How a nanobody fits one face of a plant glucosyltransferase

A histidine sits in a loop of this target, and two neighboring binder side chains, an arginine and a lysine, lie against it. Around it the surface is mixed: oily patches, acids and bases, and stretches of exposed backbone. The target is a glucosyltransferase from the lamiids, a group of flowering plants, and the binder is a nanobody. Every structure and every verdict on binding here comes from computation, not from an experiment. Residues are numbered sequentially along each chain.

The target chain reads: MNWLDEQEPNSVIFVSFGTTTTFSDEQIKEIAIGLEKSEQRFIWVLREADKGNIFTGESREVELPERYEERVGKRGLIVRDWAPQLEILGHESTGGFMSHCGWNSCMESISMGVPILAWPMHSDQPRNAVLVTEVLKIGVELRDWAKRDELVSSVAVAECVKRLMDSAEGDEMRKRVMELSKSVVDGGGSGREMASFIAHITR
The starting nanobody reads: QVQLVESGGGLVQPGGSLRLSCAASRSRYKPLYMGWYRQAPGKERESVASHGTYGSTDYADSVKGRFTISRDNAKNTVYLQMNSLKPEDTAVYYCTTYLLIGGTESWGQGTQVTVSS

Structure prediction before any mutation:
Amino acid sequence: MNWLDEQEPNSVIFVSFGTTTTFSDEQIKEIAIGLEKSEQRFIWVLREADKGNIFTGESREVELPERYEERVGKRGLIVRDWAPQLEILGHESTGGFMSHCGWNSCMESISMGVPILAWPMHSDQPRNAVLVTEVLKIGVELRDWAKRDELVSSVAVAECVKRLMDSAEGDEMRKRVMELSKSVVDGGGSGREMASFIAHITR
Amino acid sequence: QVQLVESGGGLVQPGGSLRLSCAASRSRYKPLYMGWYRQAPGKERESVASHGTYGSTDYADSVKGRFTISRDNAKNTVYLQMNSLKPEDTAVYYCTTYLLIGGTESWGQGTQVTVSS
Repeated sequence: MNWLDEQEPNSVIFVSFGTTTTFSDEQIKEIAIGLEKSEQRFIWVLREADKGNIFTGESREVELPERYEERVGKRGLIVRDWAPQLEILGHESTGGFMSHCGWNSCMESISMGVPILAWPMHSDQPRNAVLVTEVLKIGVELRDWAKRDELVSSVAVAECVKRLMDSAEGDEMRKRVMELSKSVVDGGGSGREMASFIAHITR
Repeated sequence: QVQLVESGGGLVQPGGSLRLSCAASRSRYKPLYMGWYRQAPGKERESVASHGTYGSTDYADSVKGRFTISRDNAKNTVYLQMNSLKPEDTAVYYCTTYLLIGGTESWGQGTQVTVSS
């Protein structure tokens, strides 16, 4: 993607919550404001279908804050369609992934050497979030699962994004996830075997 | 695709030193490591040294203590300092890089190192 080619190494956070995630309009506004306040560069996958009820066929425009895209300018890219997640994660400019922590997304992020800002929503995602934040130590918990019924504020979003993208702690996480990838390859495995290894030791 | 350009090869006497350089073109995708392989006439390629993107290094036993791999991330360049060279170090030395996406290695054209009196 040409926009990513213009960015500095590890300077962009990729934001995607999968295909079955639904946020309230208020939560979307808090994420938007938090990304803006973080002063970091971002790609945010914000599809119109992801905000509707797929069962009823209802679809609506996501209401971003007034003049939001103008204020963020070229610092933020909002993708309303499909995004090539693996290619984005593998791009040299991508330094972080704000994710719902679905298993496949976690494995893709680890395989591409990208630390995770964890936002578990349901299913196995809370366990996956613990794996990446506490066991592997390649992520930061943004959404406290114990407080999952509460709105995540723009301040919390901004602070966690900065912690991952613009701090020594974040730099160490990027190093750690790359070293994990190298250990799998040095052990005679390919990047594809990393997901199998991690799945084995955590199931 | 990543293009790799090796330099610094040549003819040197036993006990001498050479420093190989490998410059990688800008790639849009992340490398996991860069490294060096060598191939002597009639022999299979063998790994010599590798440098992980964030600093880990590995060496073949035959070169440990004599060769040092280093990396300049700003120039996207890896170096192989070869000291105490022996005739058995004579080979074509290839630079490699491994990209995470696709899980594939790219290879340079190679640079000849000849250790002879």

The histidine is His91. In the starting model, the nanobody's first loop (CDR1) surrounds it with Arg28, Tyr29 and Lys30, while Leu32 meets a helix at Ser181, Lys182 and Val185. CDR2 brings Tyr54 to Asn10, Arg174, Lys175 and Met178. CDR3 adds Tyr98, Leu100 and Ile101. This design is the first baseline.

What happens if, in CDR1, Ser27Asp and Arg28Lys are made together? Predicted binding is unchanged, and the baseline stays. Arg28 forms a salt bridge with the target's Asp5 and lies on His91. Lys28 keeps the place on His91 and the backbone hydrogen bonds to His91 and Glu92, but not the salt bridge. Residue 27 only grazes Glu92 either way. Perhaps the contacts that remain are enough to offset the lost one.

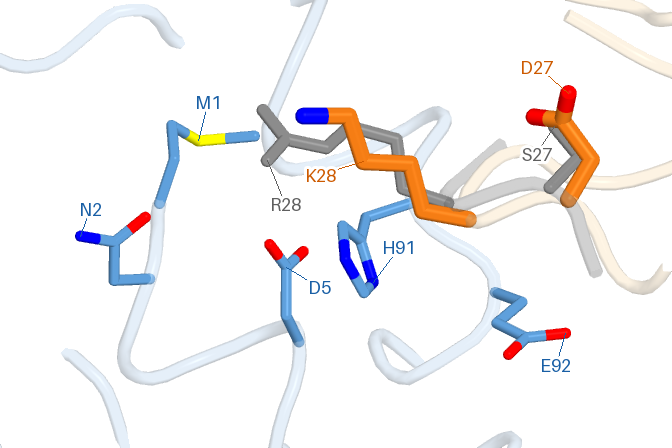
Close-up of Ser27Asp and Arg28Lys near target residues Asp5, His91 and Glu92, with the old side chains gray, the new ones orange and the target's residues blue. Dashes in these pictures mark polar contacts in a single prediction; the discussion ignores those that don't recur across predictions.

Suppose the next step pairs Pro31Leu in CDR1 with Ile101Leu in CDR3. Does the shape of an oily side chain matter? The pair is more likely to bind, by the model, and becomes the new baseline. Ile101 rests on the target's Glu87 and Met112; Leu101 touches both and adds Leu86. Residue 31 has only slight contact with Met178 before and after. The extra nonpolar contact at Leu86 probably helps, though the two replacements are not separated.

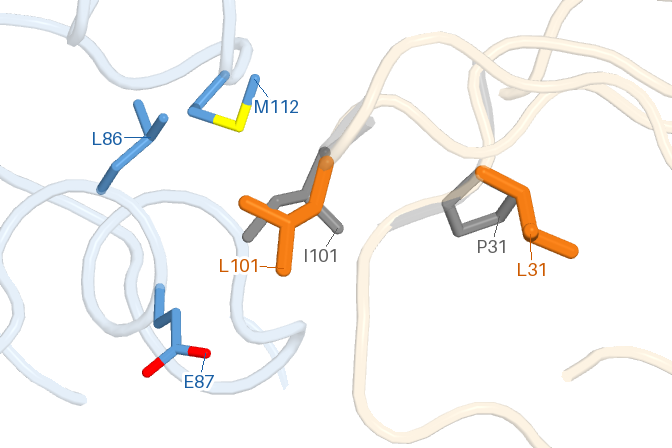
Close-up of Pro31Leu and Ile101Leu, with target residues Leu86, Glu87 and Met112.

Can charge stand in for two tyrosines, with Tyr54Asp in CDR2 and Tyr98Arg in CDR3? Predicted binding is reduced, so the baseline stays. Tyr54 hydrogen-bonds to Asn10 and covers Arg174, Lys175 and Met178. Asp54 gives all that up and lies against Glu179, an acid like itself. Tyr98 rests on Val185, which Arg98 hardly reaches. A likely reason is that neither charge suits its new surroundings: acid beside acid, and a charged group beside oily valine.

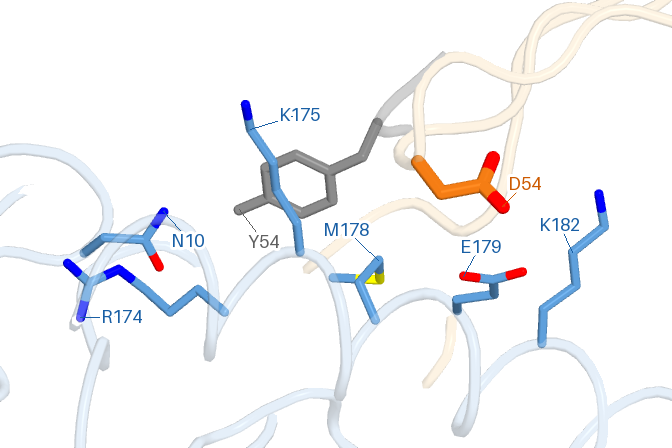
Close-up of Tyr54Asp, with target residues Asn10, Lys175, Met178 and Glu179.

What if both replacements are oily instead, Lys30Phe in CDR1 and Tyr98Leu in CDR3? This design is much less likely to bind, by the model, and it is not carried forward. Lys30 lies on His91, and its side chain hydrogen-bonds to the backbone of Leu89, His91 and Thr94. The model finds no dependable placement for the new design, so its contacts cannot be read. Phenylalanine cannot make those side-chain hydrogen bonds, which may be part of the trouble, but Leu98 changes at the same time.

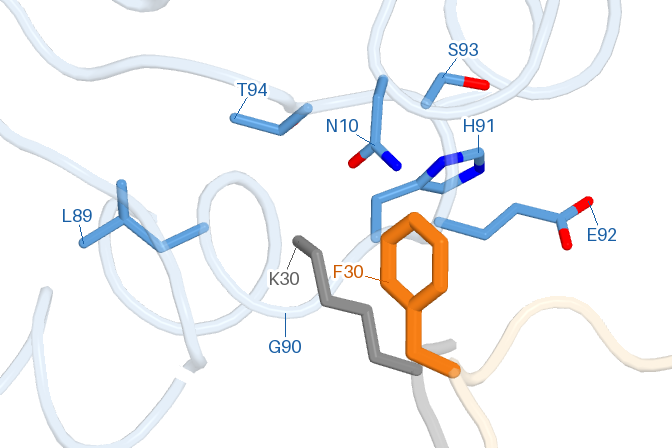
Close-up of Lys30Phe laid onto the earlier design's pose, with target residues Leu89, His91 and Thr94.

Now consider three gentle replacements: Tyr29Phe and Leu32Phe in CDR1, and Ser56Thr in CDR2. How much can such small changes matter? Predicted binding is sharply reduced, and the baseline stands. Yet Phe29 keeps every contact of Tyr29, with Met1, Glu87, Gly90 and His91. Phe32 trades Ser181 and Val185 for Met178, Thr56 gains a hydrogen bond to Glu179, and the binder's unchanged Tyr33 loses Lys182. These modest shifts do not account for so large a drop.

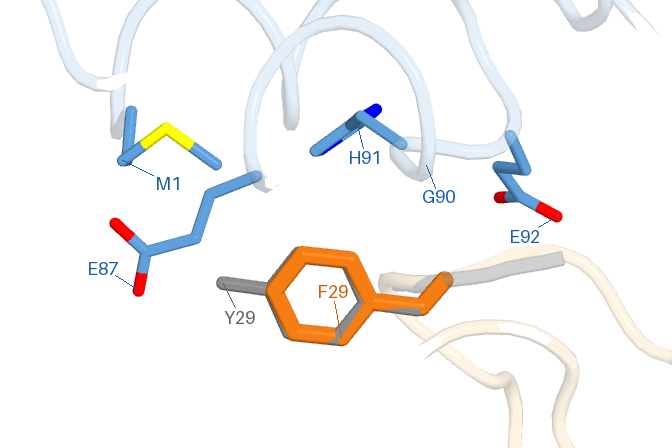
Close-up of Tyr29Phe, with target residues Met1, Glu87, Gly90 and His91.

Two glycines have no steady contact with the target: Gly52 in CDR2 and Gly103 in CDR3. What do Gly52Leu and Gly103Glu do, made along with Glu105Gln? Predicted binding is improved, and this design becomes the baseline. Leu52 now covers Met178, Glu179 and Lys182, while Glu103 touches Ser190 and hydrogen-bonds to the backbone of Gly191. Gln105 stays clear of the target, as Glu105 did. There are costs: Asp58 loses its salt bridge with Lys182, and Tyr54 leaves Arg174 and Lys175. The new contacts plausibly outweigh them, with leucine well matched to Met178.

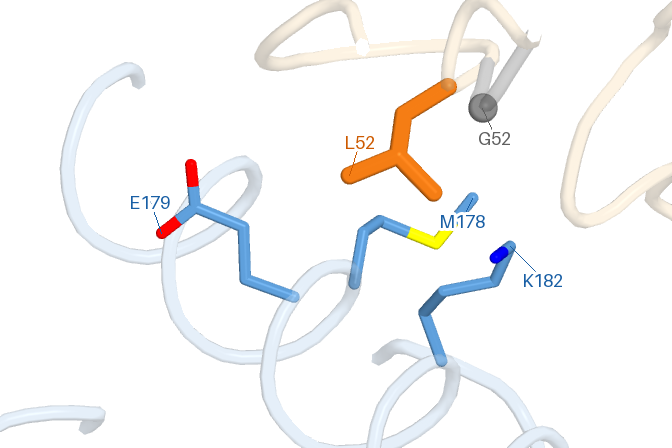
Close-up of Gly52Leu, with target residues Met178, Glu179 and Lys182.

Is the ring of Tyr54 enough without its hydroxyl? This step tries Tyr54Phe in CDR2 with Leu100Phe in CDR3. The result is much less likely to bind, by the model, and the baseline stays. Tyr54 touches Asn10 and Met178 and hydrogen-bonds to Asn10; Leu100 sits on Met112. No reliable pose emerges for the pair. Without the hydroxyl, Phe54 cannot keep the hydrogen bond to Asn10, a possible cause, though the bulkier Phe100 could equally be to blame.

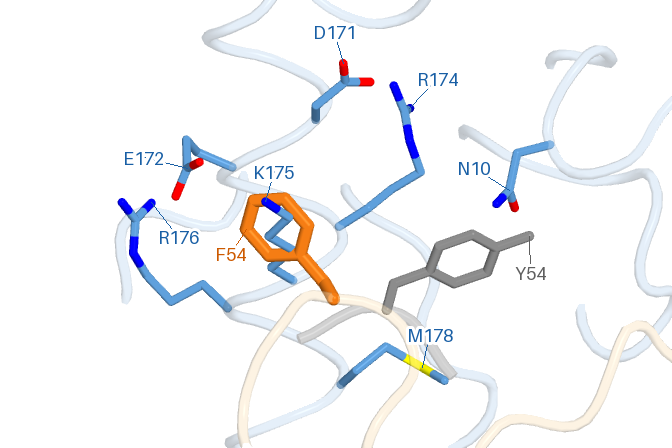
Close-up of Tyr54Phe laid onto the earlier design's pose, with target residues Asn10, Lys175 and Met178.

How does the site take Tyr29Asp and Lys30Ile in CDR1, with Ser50Asp in CDR2? Predicted binding falls steeply, and the baseline is kept. Tyr29 touches Met1, Glu87, Gly90 and His91, Lys30 holds the nearby backbone, and Ser50 only brushes Lys182. The new design gets no trustworthy placement. One plausible problem is that isoleucine has no polar group to replace lysine's hydrogen bonds, but the three changes cannot be told apart.

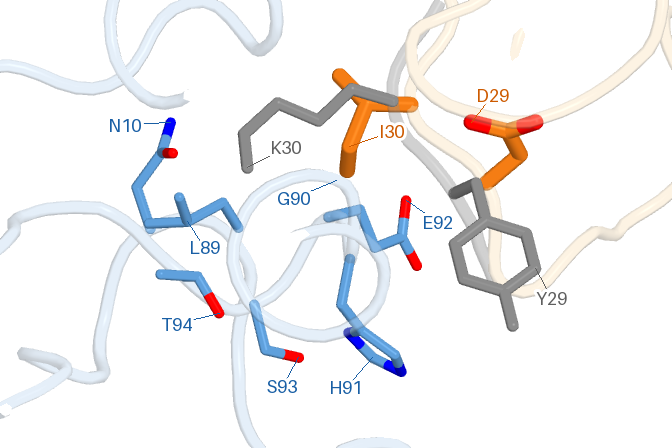
Close-up of Tyr29Asp and Lys30Ile laid onto the earlier design's pose, with target residues Leu89, Gly90, His91 and Thr94.

Would a larger aromatic serve better in CDR1, with Leu32Trp beside Tyr33Gln? The pair is less likely to bind, by the model, and the baseline remains. Leu32 nestles among Met178, Ser181, Lys182 and Val185. Trp32 hydrogen-bonds to Ser181 and keeps Lys182 and Val185, but leaves Met178. Gln33 loses Tyr33's contact with Lys182, and the unchanged Tyr98 comes away from Val185. The lost nonpolar contact probably costs more than the new hydrogen bond returns.

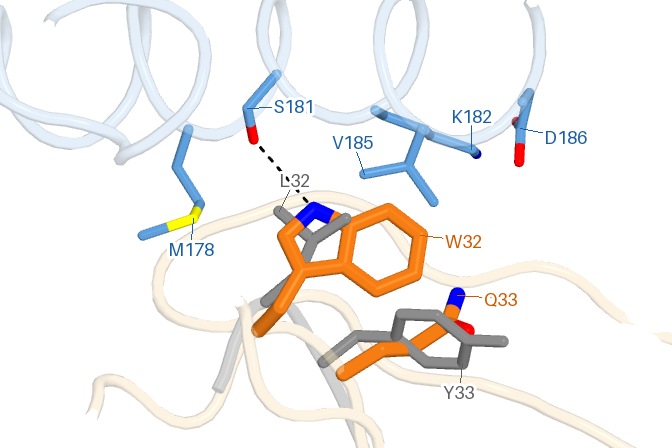
Close-up of Leu32Trp and Tyr33Gln, with target residues Met178, Ser181, Lys182 and Val185.

Arg28Lys returns here, now with Leu31Arg in CDR1 and Tyr54Gln in CDR2. Does the company it keeps change the answer? Predicted binding is greatly reduced, and the baseline holds. Arg28 pairs with Asp5, Leu31 just reaches Met178, and Tyr54 holds Asn10 and Met178. The model cannot settle the new design on the target. Since Lys28 made no difference beside Asp27, the other two replacements may weigh more; Gln54, for one, lacks the aromatic ring.

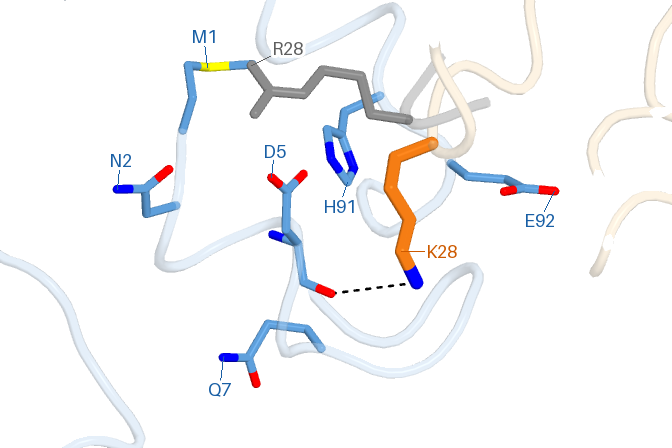
Close-up of Arg28Lys, with target residues Asp5, His91 and Glu92.

What becomes of three tyrosines under Tyr33Phe, Tyr54Glu and Tyr98Asp, one in each CDR? The design is far less likely to bind, by the model, so the baseline stays. Phe33 loses Lys182 and Asp98 loses Val185. Glu54 touches Lys175 and Met178 but gives up Asn10. An acid is a poor match for oily Val185, which may explain part of the fall.

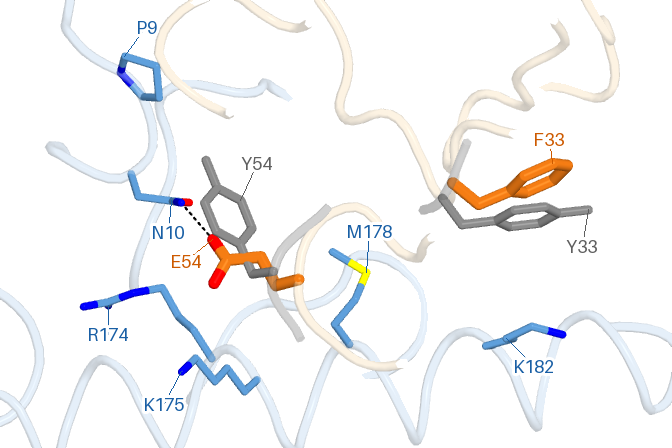
Close-up of Tyr33Phe and Tyr54Glu, with target residues Asn10, Lys175, Met178 and Lys182.

Within CDR3, what do Leu99Asn, Gly102Leu and Glu103Lys do together? Predicted binding is improved, and this design becomes the baseline. The contacts do not show why. Residues 99 and 102 have no steady contact before or after, and Lys103 merely grazes Gly189, having given up Ser190 and Gly191. Elsewhere, Ser56 gains a backbone hydrogen bond to Glu179, while Tyr29 leaves Met1 and Lys30 no longer lies on His91.

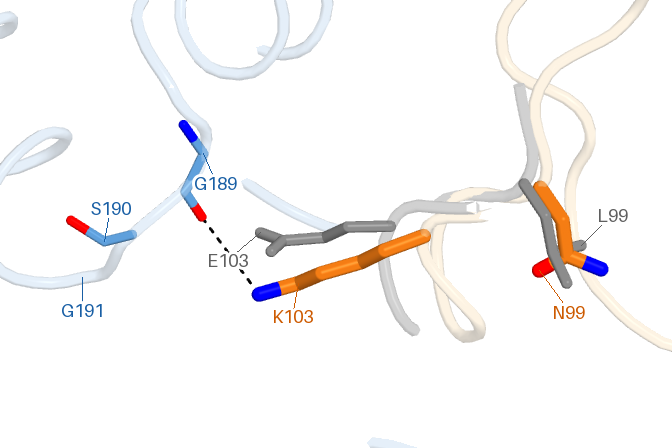
Close-up of Leu99Asn and Glu103Lys, with target residues Gly189, Ser190 and Gly191.

Does position 103 care about the sign of its charge? Lys103Glu is tried with Thr57Pro in CDR2. Predicted binding is unchanged, and the baseline, with Lys103, stays. Neither new residue has steady contact with the target, and Ser56 loses its hydrogen bonds to Glu179. The light touch at 103 offers little to lose, which fits the result; why losing the bonds at 56 costs nothing is unclear.

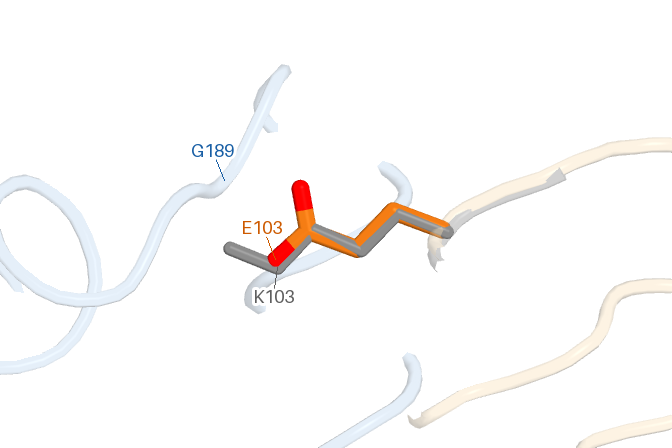
Close-up of Lys103Glu, with target residue Gly189.

If hydrogen bonds help, do more of them help more? Lys30Arg in CDR1 and Leu52Arg in CDR2 put that to the test. The pair is much less likely to bind, by the model, and is left behind. Arg30 keeps lysine's hydrogen bonds and adds others, to Asn10 and to the backbone of Glu92 and Met112. Arg52 forms a salt bridge with Glu179, but it sits near Lys182, a like charge, and loses Met178. That repulsion and lost oily contact may contribute, though the gains make so large a drop hard to explain.

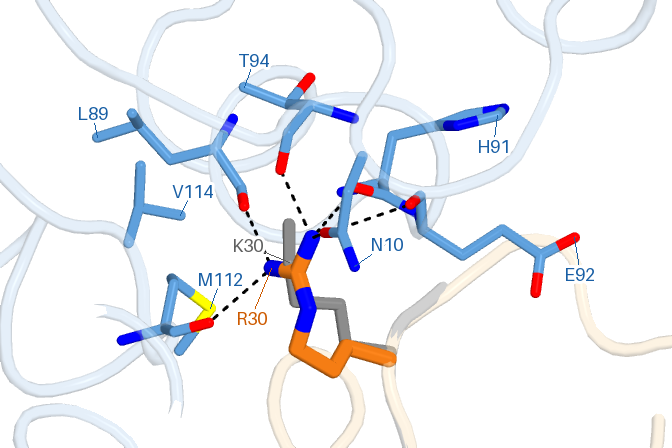
Close-up of Lys30Arg, with target residues Asn10, Leu89, His91, Glu92, Thr94 and Met112.

Finally, how do Ser27Pro in CDR1 and Leu101Ser and Lys103Gly in CDR3 fare? Predicted binding is strongly reduced, and the baseline stands. Leu101 covers Leu86, Glu87 and Met112; Ser101 loses all three and hydrogen-bonds to the backbone of Gly90 instead. Pro27 still only grazes Glu92, and Gly103 touches nothing steadily. Arg28 gains contacts around Leu4 and Asp5. The likeliest cost is replacing an oily side chain with a small polar one beside Leu86 and Met112.

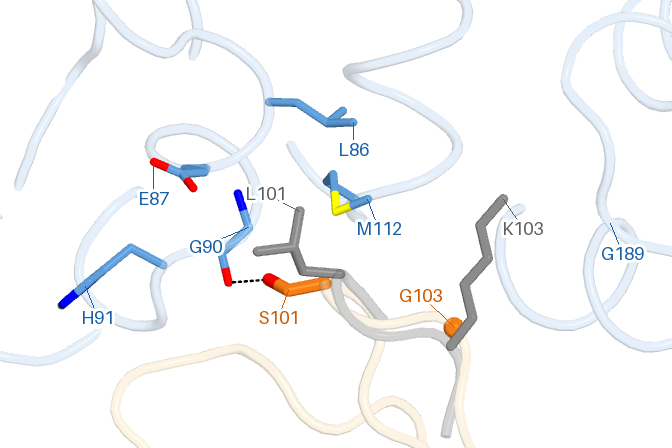
Close-up of Leu101Ser and Lys103Gly, with target residues Leu86, Glu87, Gly90, Met112 and Gly189.

The overall best is therefore the design with Asn99, Leu102 and Lys103, which also carries Leu31, Leu52, Leu101 and Gln105. It is predicted to bind far better than the start.

The final nanobody reads: QVQLVESGGGLVQPGGSLRLSCAASRSRYKLLYMGWYRQAPGKERESVASHLTYGSTDYADSVKGRFTISRDNAKNTVYLQMNSLKPEDTAVYYCTTYNLLLKTQSWGQGTQVTVSS

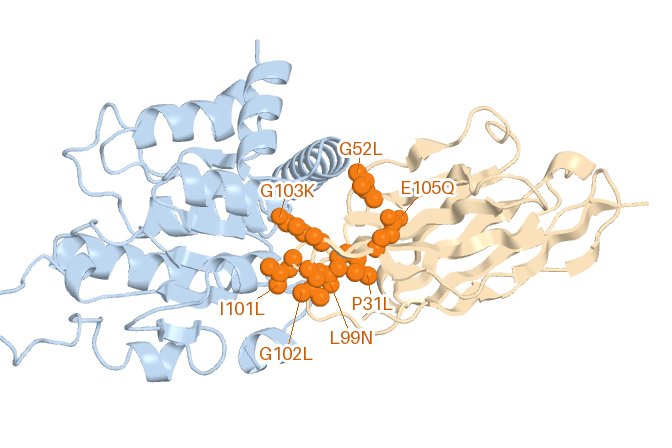
The whole final complex, with the target pale blue, the binder pale orange and the side chains that differ from the start shown as orange spheres.

So what does this target want from a binder? The predictions favor oily side chains where the target is oily: leucine at 101 for Leu86 and Met112, at 52 for Met178, and at 32 for Met178 and Val185. Serine at 101, arginine at 52, and phenylalanine or tryptophan at 32 all appear only in designs that lose ground. Leucine at 100, on Met112, is also worth keeping.

They favor tyrosine at 54, where it joins a hydrogen bond to Asn10 with contact on Met178. Aspartate, phenylalanine, glutamine and glutamate there all belong to weaker predicted designs. Tyrosine is likewise the safer choice at 29, 33 and 98. At 30, lysine reaches the backbone around His91, and phenylalanine, isoleucine and even arginine come with large predicted losses. Arginine at 28 pairs with Asp5, though lysine may serve. Position 103 looks tolerant, with lysine and glutamate ranking about equally.

What to avoid, then, is charge against oily Val185 or Met178, acid beside Glu179, and base beside Lys182. These lessons keep some doubt, because every step changes at least two residues at once and no replacement is ever tested alone.